The target is the bacterial S23 ribosomal protein.

Target sequence: MKTDYKKTITYIQSKEIYQLTKEFTAKYLHPIKDSRLKDHMNSSARSMKQNLAEGAARIGLKDYIEFISFSRASGEELLEDYKDLAGDWNIKIVRSPFSSLPSSPSLPSFLNYMIDLTTRTNYLLDQQRRSLEKIFIEKGGFSENLAKKRREFRKY

Starting binder sequence: MTKEELKKELDAVLYNIAKNDPEVFELYKEAKRENSKLKTVILLQMHATSEQAERGYKLLDEIDNA

This is the structural model for those sequences.
């Protein structure tokens, strides 16, 4: 059963994260002094989305699960960068009340929206991965090989 | 919560995801009839709001650990 990955909640949210991260870094990060951080944040956000597209292009469930894991890892890197900026700028991290970013947001509102959205998306990615892994193992196919890859991944 | 209480809560979440679209409701009925985790994940990934998906996944995890 192949689904259109572009309609999944994790892809939709990763696409929003990518678009808004480009806007955030362009507006608030200095193009020279912060160029490495800007590039890293934009690349991490892009990787969240692109890994889901790559995984969906794969035929097997095992490969799809693996690319979801890569997407979540990129999302955790991005989340750490946003949280570091909150600390650097003395902006209190609070739950965002918004279901979508309002027009002309303040910096604290934008930053907290991105922290909230990225946190929730990373949670959904991890839960999607865990659920699909359980389905894969329950089908009796690749339990030894999958467990081995998971142990190798978790060493770090 | 007991495992049965968690399953009832999950069913309520899935019903609310599916109740307003006949095609999605058919998927919900199939998922329930077949006890299909895969079709449950499809409901959460493709037809839920972010909040519904978060709730549904939390319940799935708690059921597995109950």
């Amino acid at each position: 059963m192949k689904t259109d990955y572009k309609k999944t909640i994790t892809y939709i949210q990763s696409k929003e994260i990518y678009q808004l991260t480009k806007e955030f870094t362009a507006k608030y990060l200095h193009p020279i002094k912060d160029s490495r951080l800007k590039d890293h944040m934009n690349s991490s956000a892009r990787s969240m989305k692109q890994n889901l597209a790559e995984g969906a292009a794969r035929i097997g469930l095992k490969d799809y699960i693996e690319f979801i894991s890569f997407s979540r890892a990129s999302g955790e890197e991005l989340l750490e960068d946003y949280k570091d900026l909150a600390g650097d700028w003395n902006i209190k991290i609070v739950r965002s009340p918004f279901s979508s970013l309002p027009s002309s947001p303040s910096l604290p509102s934008f930053l907290n929206y991105m922290i909230d959205l990225t946190t929730r998306t990373n949670y959904l990615l991890d839960q999607q991965r865990r659920s699909l892994e359980k389905i894969f193992i329950e089908k009796g196919g690749f339990s030894e090989n999958l467990a081995k890859k998971r142990r190798e991944f978790r060493k770090y | 919560m007991t495992k049965e209480e968690l399953k009832k809560e999950l069913d309520a979440v899935l019903y609310n995801i599916a109740k307003n679209d006949p095609e999605v409701f058919e998927l919900y009925k199939e998922a329930k009839r077949e006890n299909s985790k895969l079709k449950t994940v499809i409901l959460l990934q493709m037809h839920a709001t972010s909040e519904q998906a978060e709730r549904g996944y939390k319940l799935l995890d708690e059921i597995d650990n109950a």

All structures and binding changes described here are predictions from a computational model, not experimental observations.

## Variant 1: A53I

Ala53, in the binder's fourth helix, only grazes the target's Ile9 and Leu124. Replacing it with isoleucine is predicted to be very harmful, and the model can no longer place the binder with confidence. A larger hydrophobic group might seem a natural match for these neighbors, but there is probably too little room for a branched side chain.

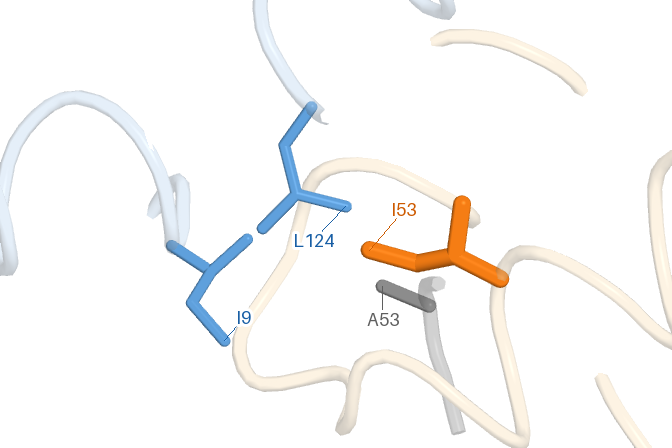
A53I beside the target's Ile9 and Leu124, with the old side chain in gray, the new one in orange and target residues in blue. Dashes in these pictures mark polar contacts in a single prediction; some don't hold up in repeat predictions, and the text doesn't count them.

## Variant 2: K37E

Lys37, in the binder's third helix, rests against the target's Ile135 and forms a salt bridge with its Glu138. Reversing the charge leaves predicted binding essentially unchanged, so the parent sequence stays.

Glu37 keeps the Ile135 contact and pairs with the target's Lys134, though it also sits near the like charge of Glu138. With both charges on offer here, the binder seems to trade one partner for another.

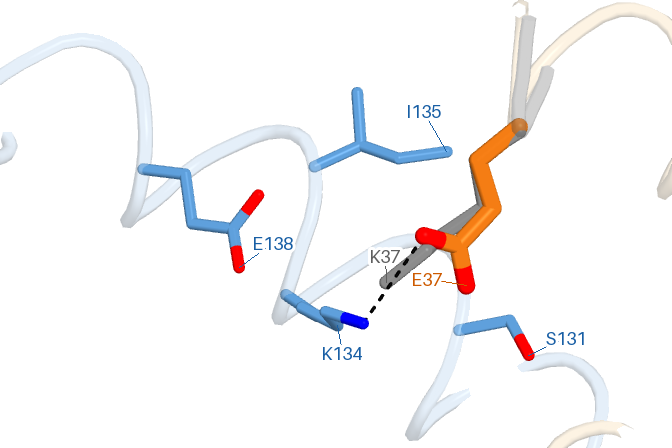
K37E with the target's Ser131, Lys134, Ile135 and Glu138.

## Variant 3: I42Q

The binder's Ile42, also in helix 3, leans on Thr3 near the target's N-terminus. With glutamine in its place, the variant comes out ahead in the prediction and becomes the parent sequence.

Gln42 has no lasting contact with the target, while the binder's Met46 shifts from Thr3 to the target's Asp4. These contacts do not clearly explain the gain, although a polar residue may suit a position that can face water.

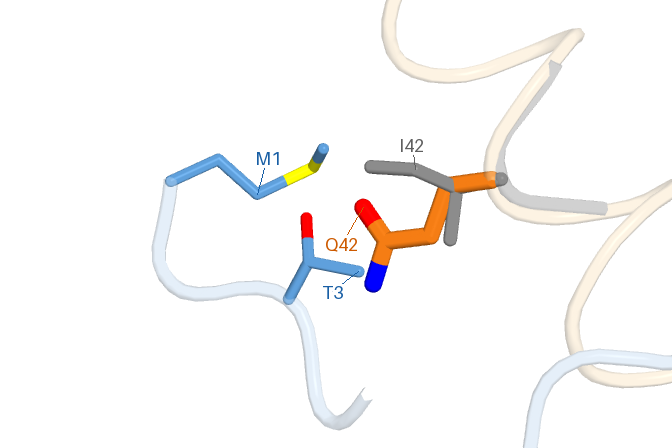
I42Q near the target's Met1 and Thr3.

## Variant 4: M46Q

One helical turn along, the binder's Met46 lies against the target's Asp4 and Lys7. Changing it to glutamine is predicted to be harmless but brings no gain, and it is not kept. Gln46 touches the target's Thr8 instead, suggesting that either long, flexible side chain can find a resting place here.

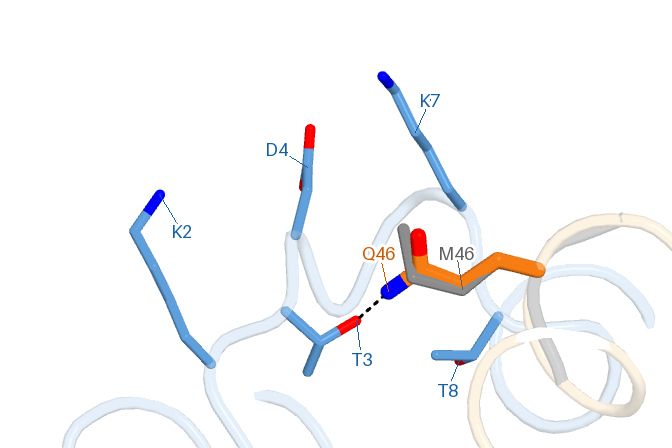
M46Q with the target's Lys2, Thr3, Asp4, Lys7 and Thr8.

## Variant 5: K37E

The charge reversal returns, now on the parent carrying Gln42, where the binder's Lys37 contacts only the target's Ile135. Predicted binding is again about the same, and lysine stays.

Glu37 touches Ile135 and forms a salt bridge with the target's Lys134, but the binder's Asp61 loses its own bridge to that lysine. One pairing may simply replace the other.

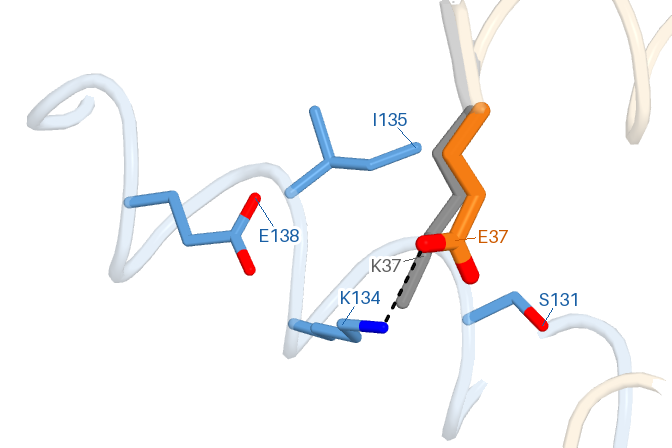
K37E on the Gln42 parent, with the target's Ser131, Lys134, Ile135 and Glu138.

## Variant 6: E54R

Glu54, in the binder's helix 4, lies across the target's Arg120, Tyr123 and Leu124 and makes a salt bridge with Arg120. An arginine here is expected to reduce affinity, so the mutation is dropped.

Arg54 retains only the Tyr123 contact. Its positive charge probably steers it away from Arg120, costing both the salt bridge and much of the packing.

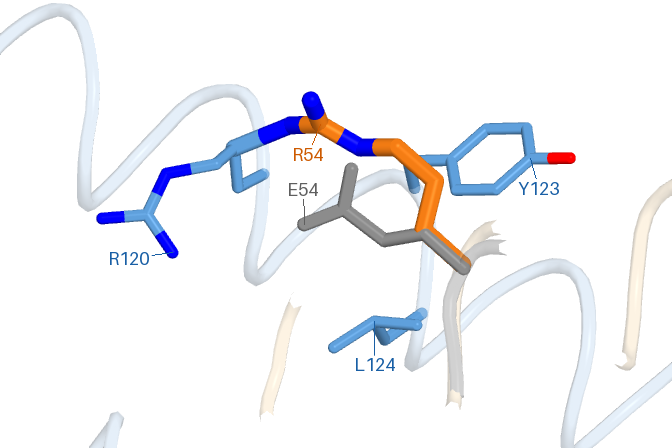
E54R with the target's Arg120, Tyr123 and Leu124.

## Variant 7: Y57N

The binder's Tyr57 spreads over Leu124, Gln127 and Gln128 on a target helix. With asparagine substituted, the variant falls far behind in the prediction, and no reliable binding arrangement emerges. A short amide presumably cannot cover the surface that the aromatic ring does, least of all the hydrophobic Leu124.

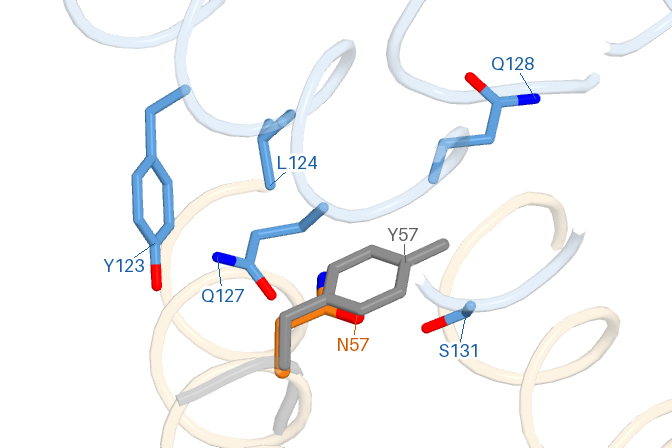
Y57N with the target's Tyr123, Leu124, Gln127, Gln128 and Ser131.

## Variant 8: E54D

This mutation keeps the negative charge of the binder's Glu54, which pairs with the target's Arg120 and touches Tyr123 and Leu124, but removes one methylene group. Predicted binding is sharply reduced, and the binder's position becomes uncertain.

Charge alone is evidently not enough. Glutamate's length probably lets it reach Arg120 while laying its carbon chain against the neighboring residues.

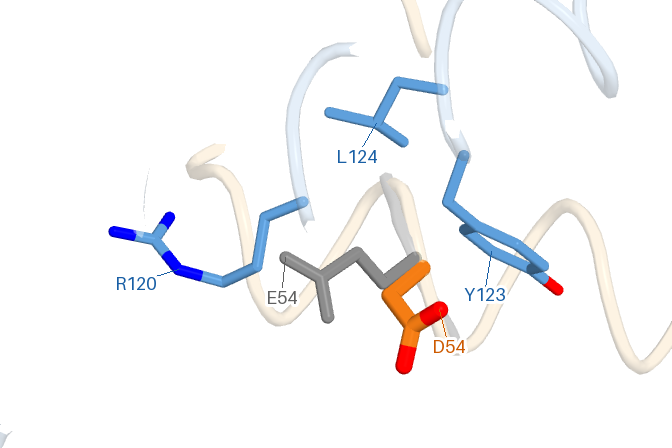
E54D with the target's Arg120, Tyr123 and Leu124.

## Variant 9: Q45N + A53R

The binder's Gln45, in helix 3, touches the target's Thr8 and Gln128, hydrogen bonds to Thr10 and Gln128, and makes a backbone-to-backbone hydrogen bond with Ile9. It is shortened to asparagine, while Ala53, lightly touching the target's Ile9 and Leu124, becomes arginine.

The pair is predicted to bind far more weakly, with no dependable model of the complex. Asn45 may fall short of its partners and Arg53 may be too bulky, but their effects cannot be separated.

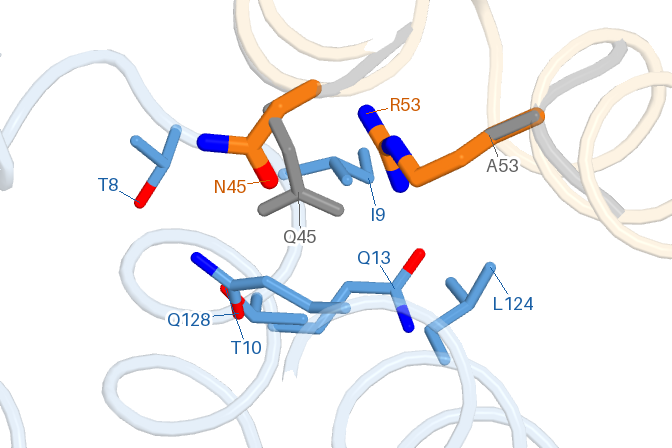
Q45N + A53R laid onto the parent's pose, with the target's Thr8, Ile9, Thr10, Gln13, Leu124 and Gln128.

## Variant 10: L60K

Leu60, in the binder's helix 4, makes only glancing contact with the target's Ser131. A lysine here is expected to enhance affinity, and it joins Gln42 in the parent sequence.

Lys60 hydrogen bonds to the serine, which leucine's side chain cannot do. That better polar match likely explains the gain, which comes even though the binder's Asp61 loses its salt bridge with the target's Lys134.

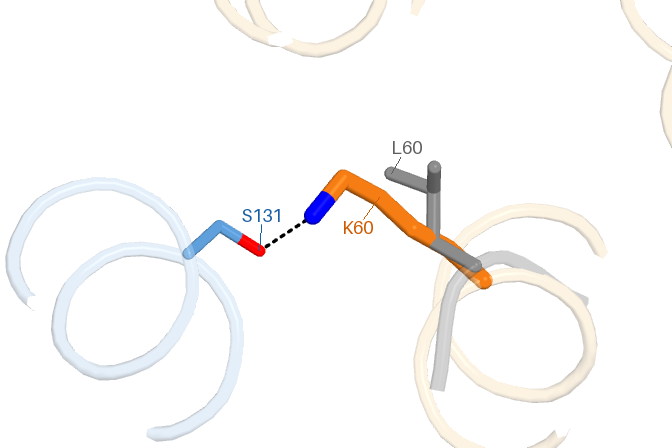
L60K beside the target's Ser131.

## Variant 11: E54I + Y57F

Two binder residues become more hydrophobic. Isoleucine replaces Glu54, the partner of the target's Arg120, and phenylalanine replaces Tyr57, which covers the target's Leu124, Gln127 and Gln128. Predicted binding is greatly reduced, and neither is kept.

Ile54 still touches Arg120, Tyr123 and Leu124 but cannot form the salt bridge, and Phe57 no longer reaches Gln128. Elsewhere, the binder's Val41 and Lys58 gain packing against the target's Ser131 and Tyr123, respectively, while its Lys37 loses packing and its Gln45 loses the hydrogen bond to Thr10. Hydrophobic contact seems a poor substitute for the polar groups, though neither mutation can be blamed alone.

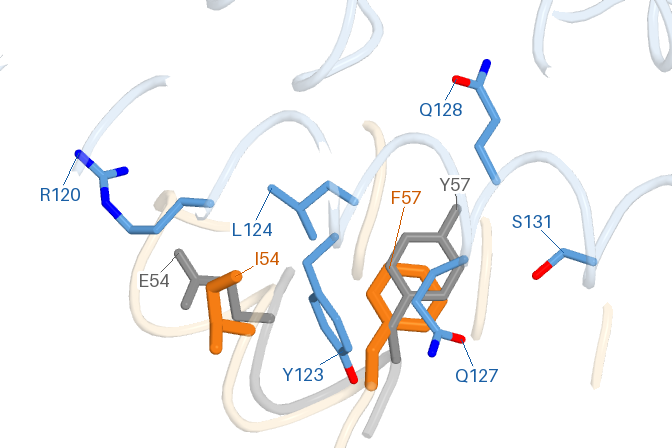
E54I + Y57F with the target's Arg120, Tyr123, Leu124, Gln127, Gln128 and Ser131.

## Variant 12: K37L + Q45R

In this parent, the binder's Lys37 touches the target's Ile135 and pairs with Glu138. The binder's Gln45 contacts the target's Thr8, Gln128 and Tyr156 and hydrogen bonds to Ile9 and Thr10. Changing them to leucine and arginine, respectively, is predicted to be severely harmful, leaving no convincing docked structure.

Since position 37 has tolerated a charge reversal, suspicion falls on disruption of the Gln45 network. However, neither mutation is tested by itself.

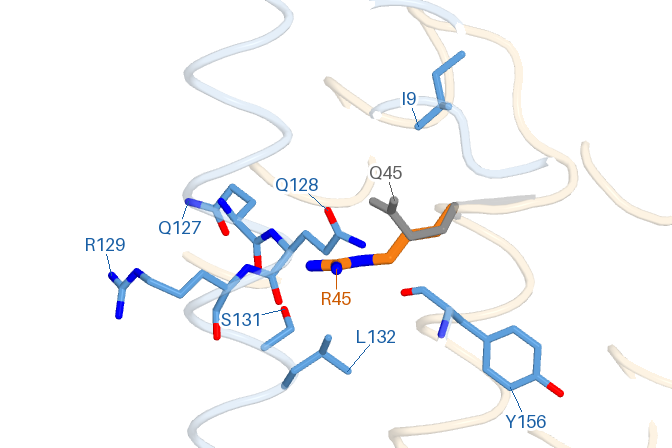
Q45R laid onto the parent's pose, with the target's Ile9, Gln127, Gln128, Arg129, Ser131, Leu132 and Tyr156.

## Variant 13: K37E + S50Q

The binder's Lys37, still beside the target's Ile135 and Glu138, becomes glutamate. Ser50, in binder helix 4, hydrogen bonds to the target's Gln13 and Arg120 and becomes glutamine. This variant is predicted to bind more tightly, and both mutations enter the parent sequence.

Gln50 keeps both hydrogen bonds and adds packing against the same two residues. The binder's Glu51 gains a salt bridge with Arg120, and Glu37 again pairs with the target's Lys134. K37E made little difference in earlier parents, so the longer reach of Gln50 is a plausible source of the gain, but the two may act together.

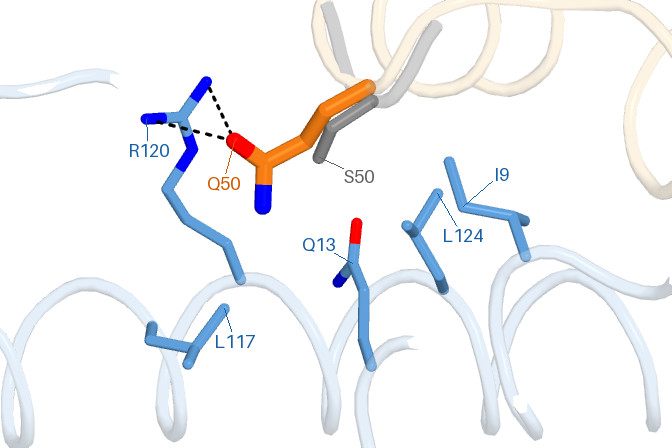
S50Q with the target's Ile9, Gln13, Leu117, Arg120 and Leu124.

## Variant 14: E37D + K60R

Both mutations preserve charge. Aspartate replaces the binder's Glu37, which touches the target's Ile135 and pairs with Lys134, and arginine replaces Lys60, which hydrogen bonds to the target's Ser131. The variant comes out behind in the prediction and is set aside.

Asp37 loses the salt bridge yet remains near the target's negative Glu138, and Arg60 merely brushes Ser131. The binder's Asp61 gains a hydrogen bond to the target's Gln127, but its Tyr57, Lys58 and Asp64 each lose a contact. Side-chain length and shape appear to matter, though either mutation could be responsible.

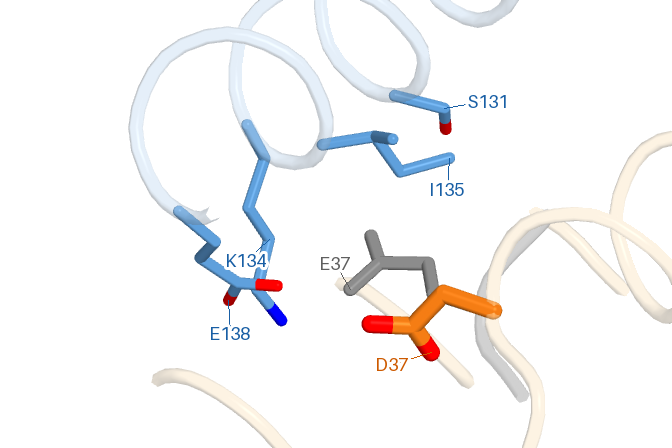
E37D with the target's Ser131, Lys134, Ile135 and Glu138.

## Variant 15: A53T + Y57R

Threonine replaces the binder's Ala53, just within reach of the target's Ile9 and Leu124, and arginine replaces Tyr57, which rests on the target's Leu124, Gln127 and Gln128. Together they are expected to reduce affinity substantially, and the model finds no trustworthy fit. Crowding at position 53 and loss of the ring at 57 would both agree with earlier variants, and either might suffice.

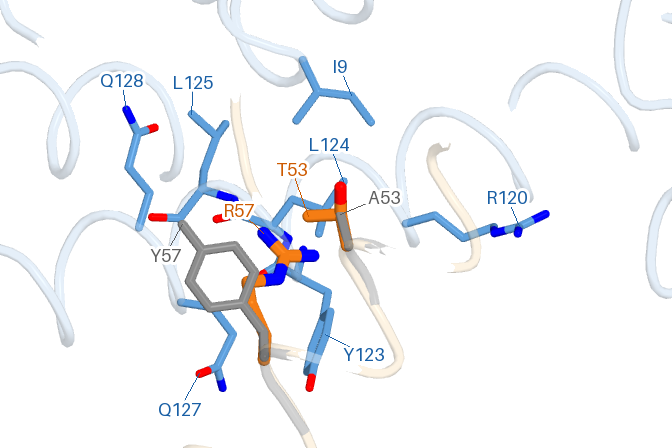
A53T + Y57R laid onto the parent's pose, with the target's Ile9, Arg120, Tyr123, Leu124, Leu125, Gln127 and Gln128.

## Variant 16: A53N

Here the binder's Ala53, with its faint contacts to the target's Ile9 and Leu124, changes to asparagine alone. Predicted binding is much reduced, and the binder again has no well-defined placement. Polar and hydrophobic replacements fare alike, which points to size as the likely problem. A residue with little contact does not necessarily have space to grow.

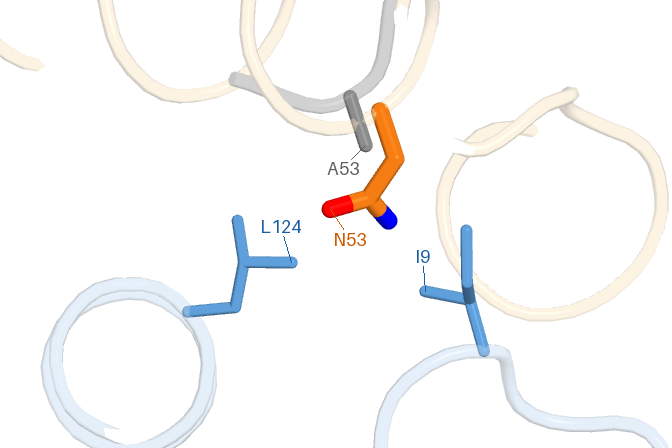
A53N beside the target's Ile9 and Leu124.

## What this target wants

The best design is variant 13, carrying K37E + I42Q + S50Q + L60K. It comes out far ahead of the starting binder in the prediction, with a confidently modelled interface.

Final binder sequence: MTKEELKKELDAVLYNIAKNDPEVFELYKEAKRENSELKTVQLLQMHATQEQAERGYKLKDEIDNA

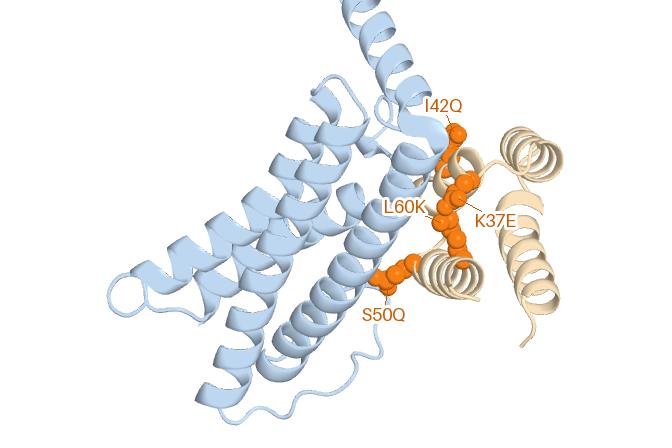
The final complex, with the target in pale blue, the binder in pale orange and side chains that differ from the start as orange spheres.

The predictions favor preserving three residues in the binder's helix 4: a small alanine at 53 facing the target's Ile9 and Leu124, a full-length glutamate at 54 for Arg120, and tyrosine at 57 over Leu124, Gln127 and Gln128. In helix 3, Gln45 also looks worth keeping for its hydrogen bonds to the target's Ile9, Thr10 and Gln128, although it is only changed in combination.

Around this center, the predictions favor long polar side chains on the binder: glutamine at 42, glutamine at 50 for the target's Gln13 and Arg120, and lysine at 60 for Ser131. The binder's Glu51, Asp61 and Asp64 add modelled salt bridges to the target's Arg120, Arg130 and Lys134, respectively. Binder position 37 accepts lysine or glutamate, and position 46 methionine or glutamine.

The predictions argue against enlarging position 53, shortening or reversing the acid at 54, and removing the ring at 57. Even a swap that preserves charge can be costly when it changes how far the side chain reaches.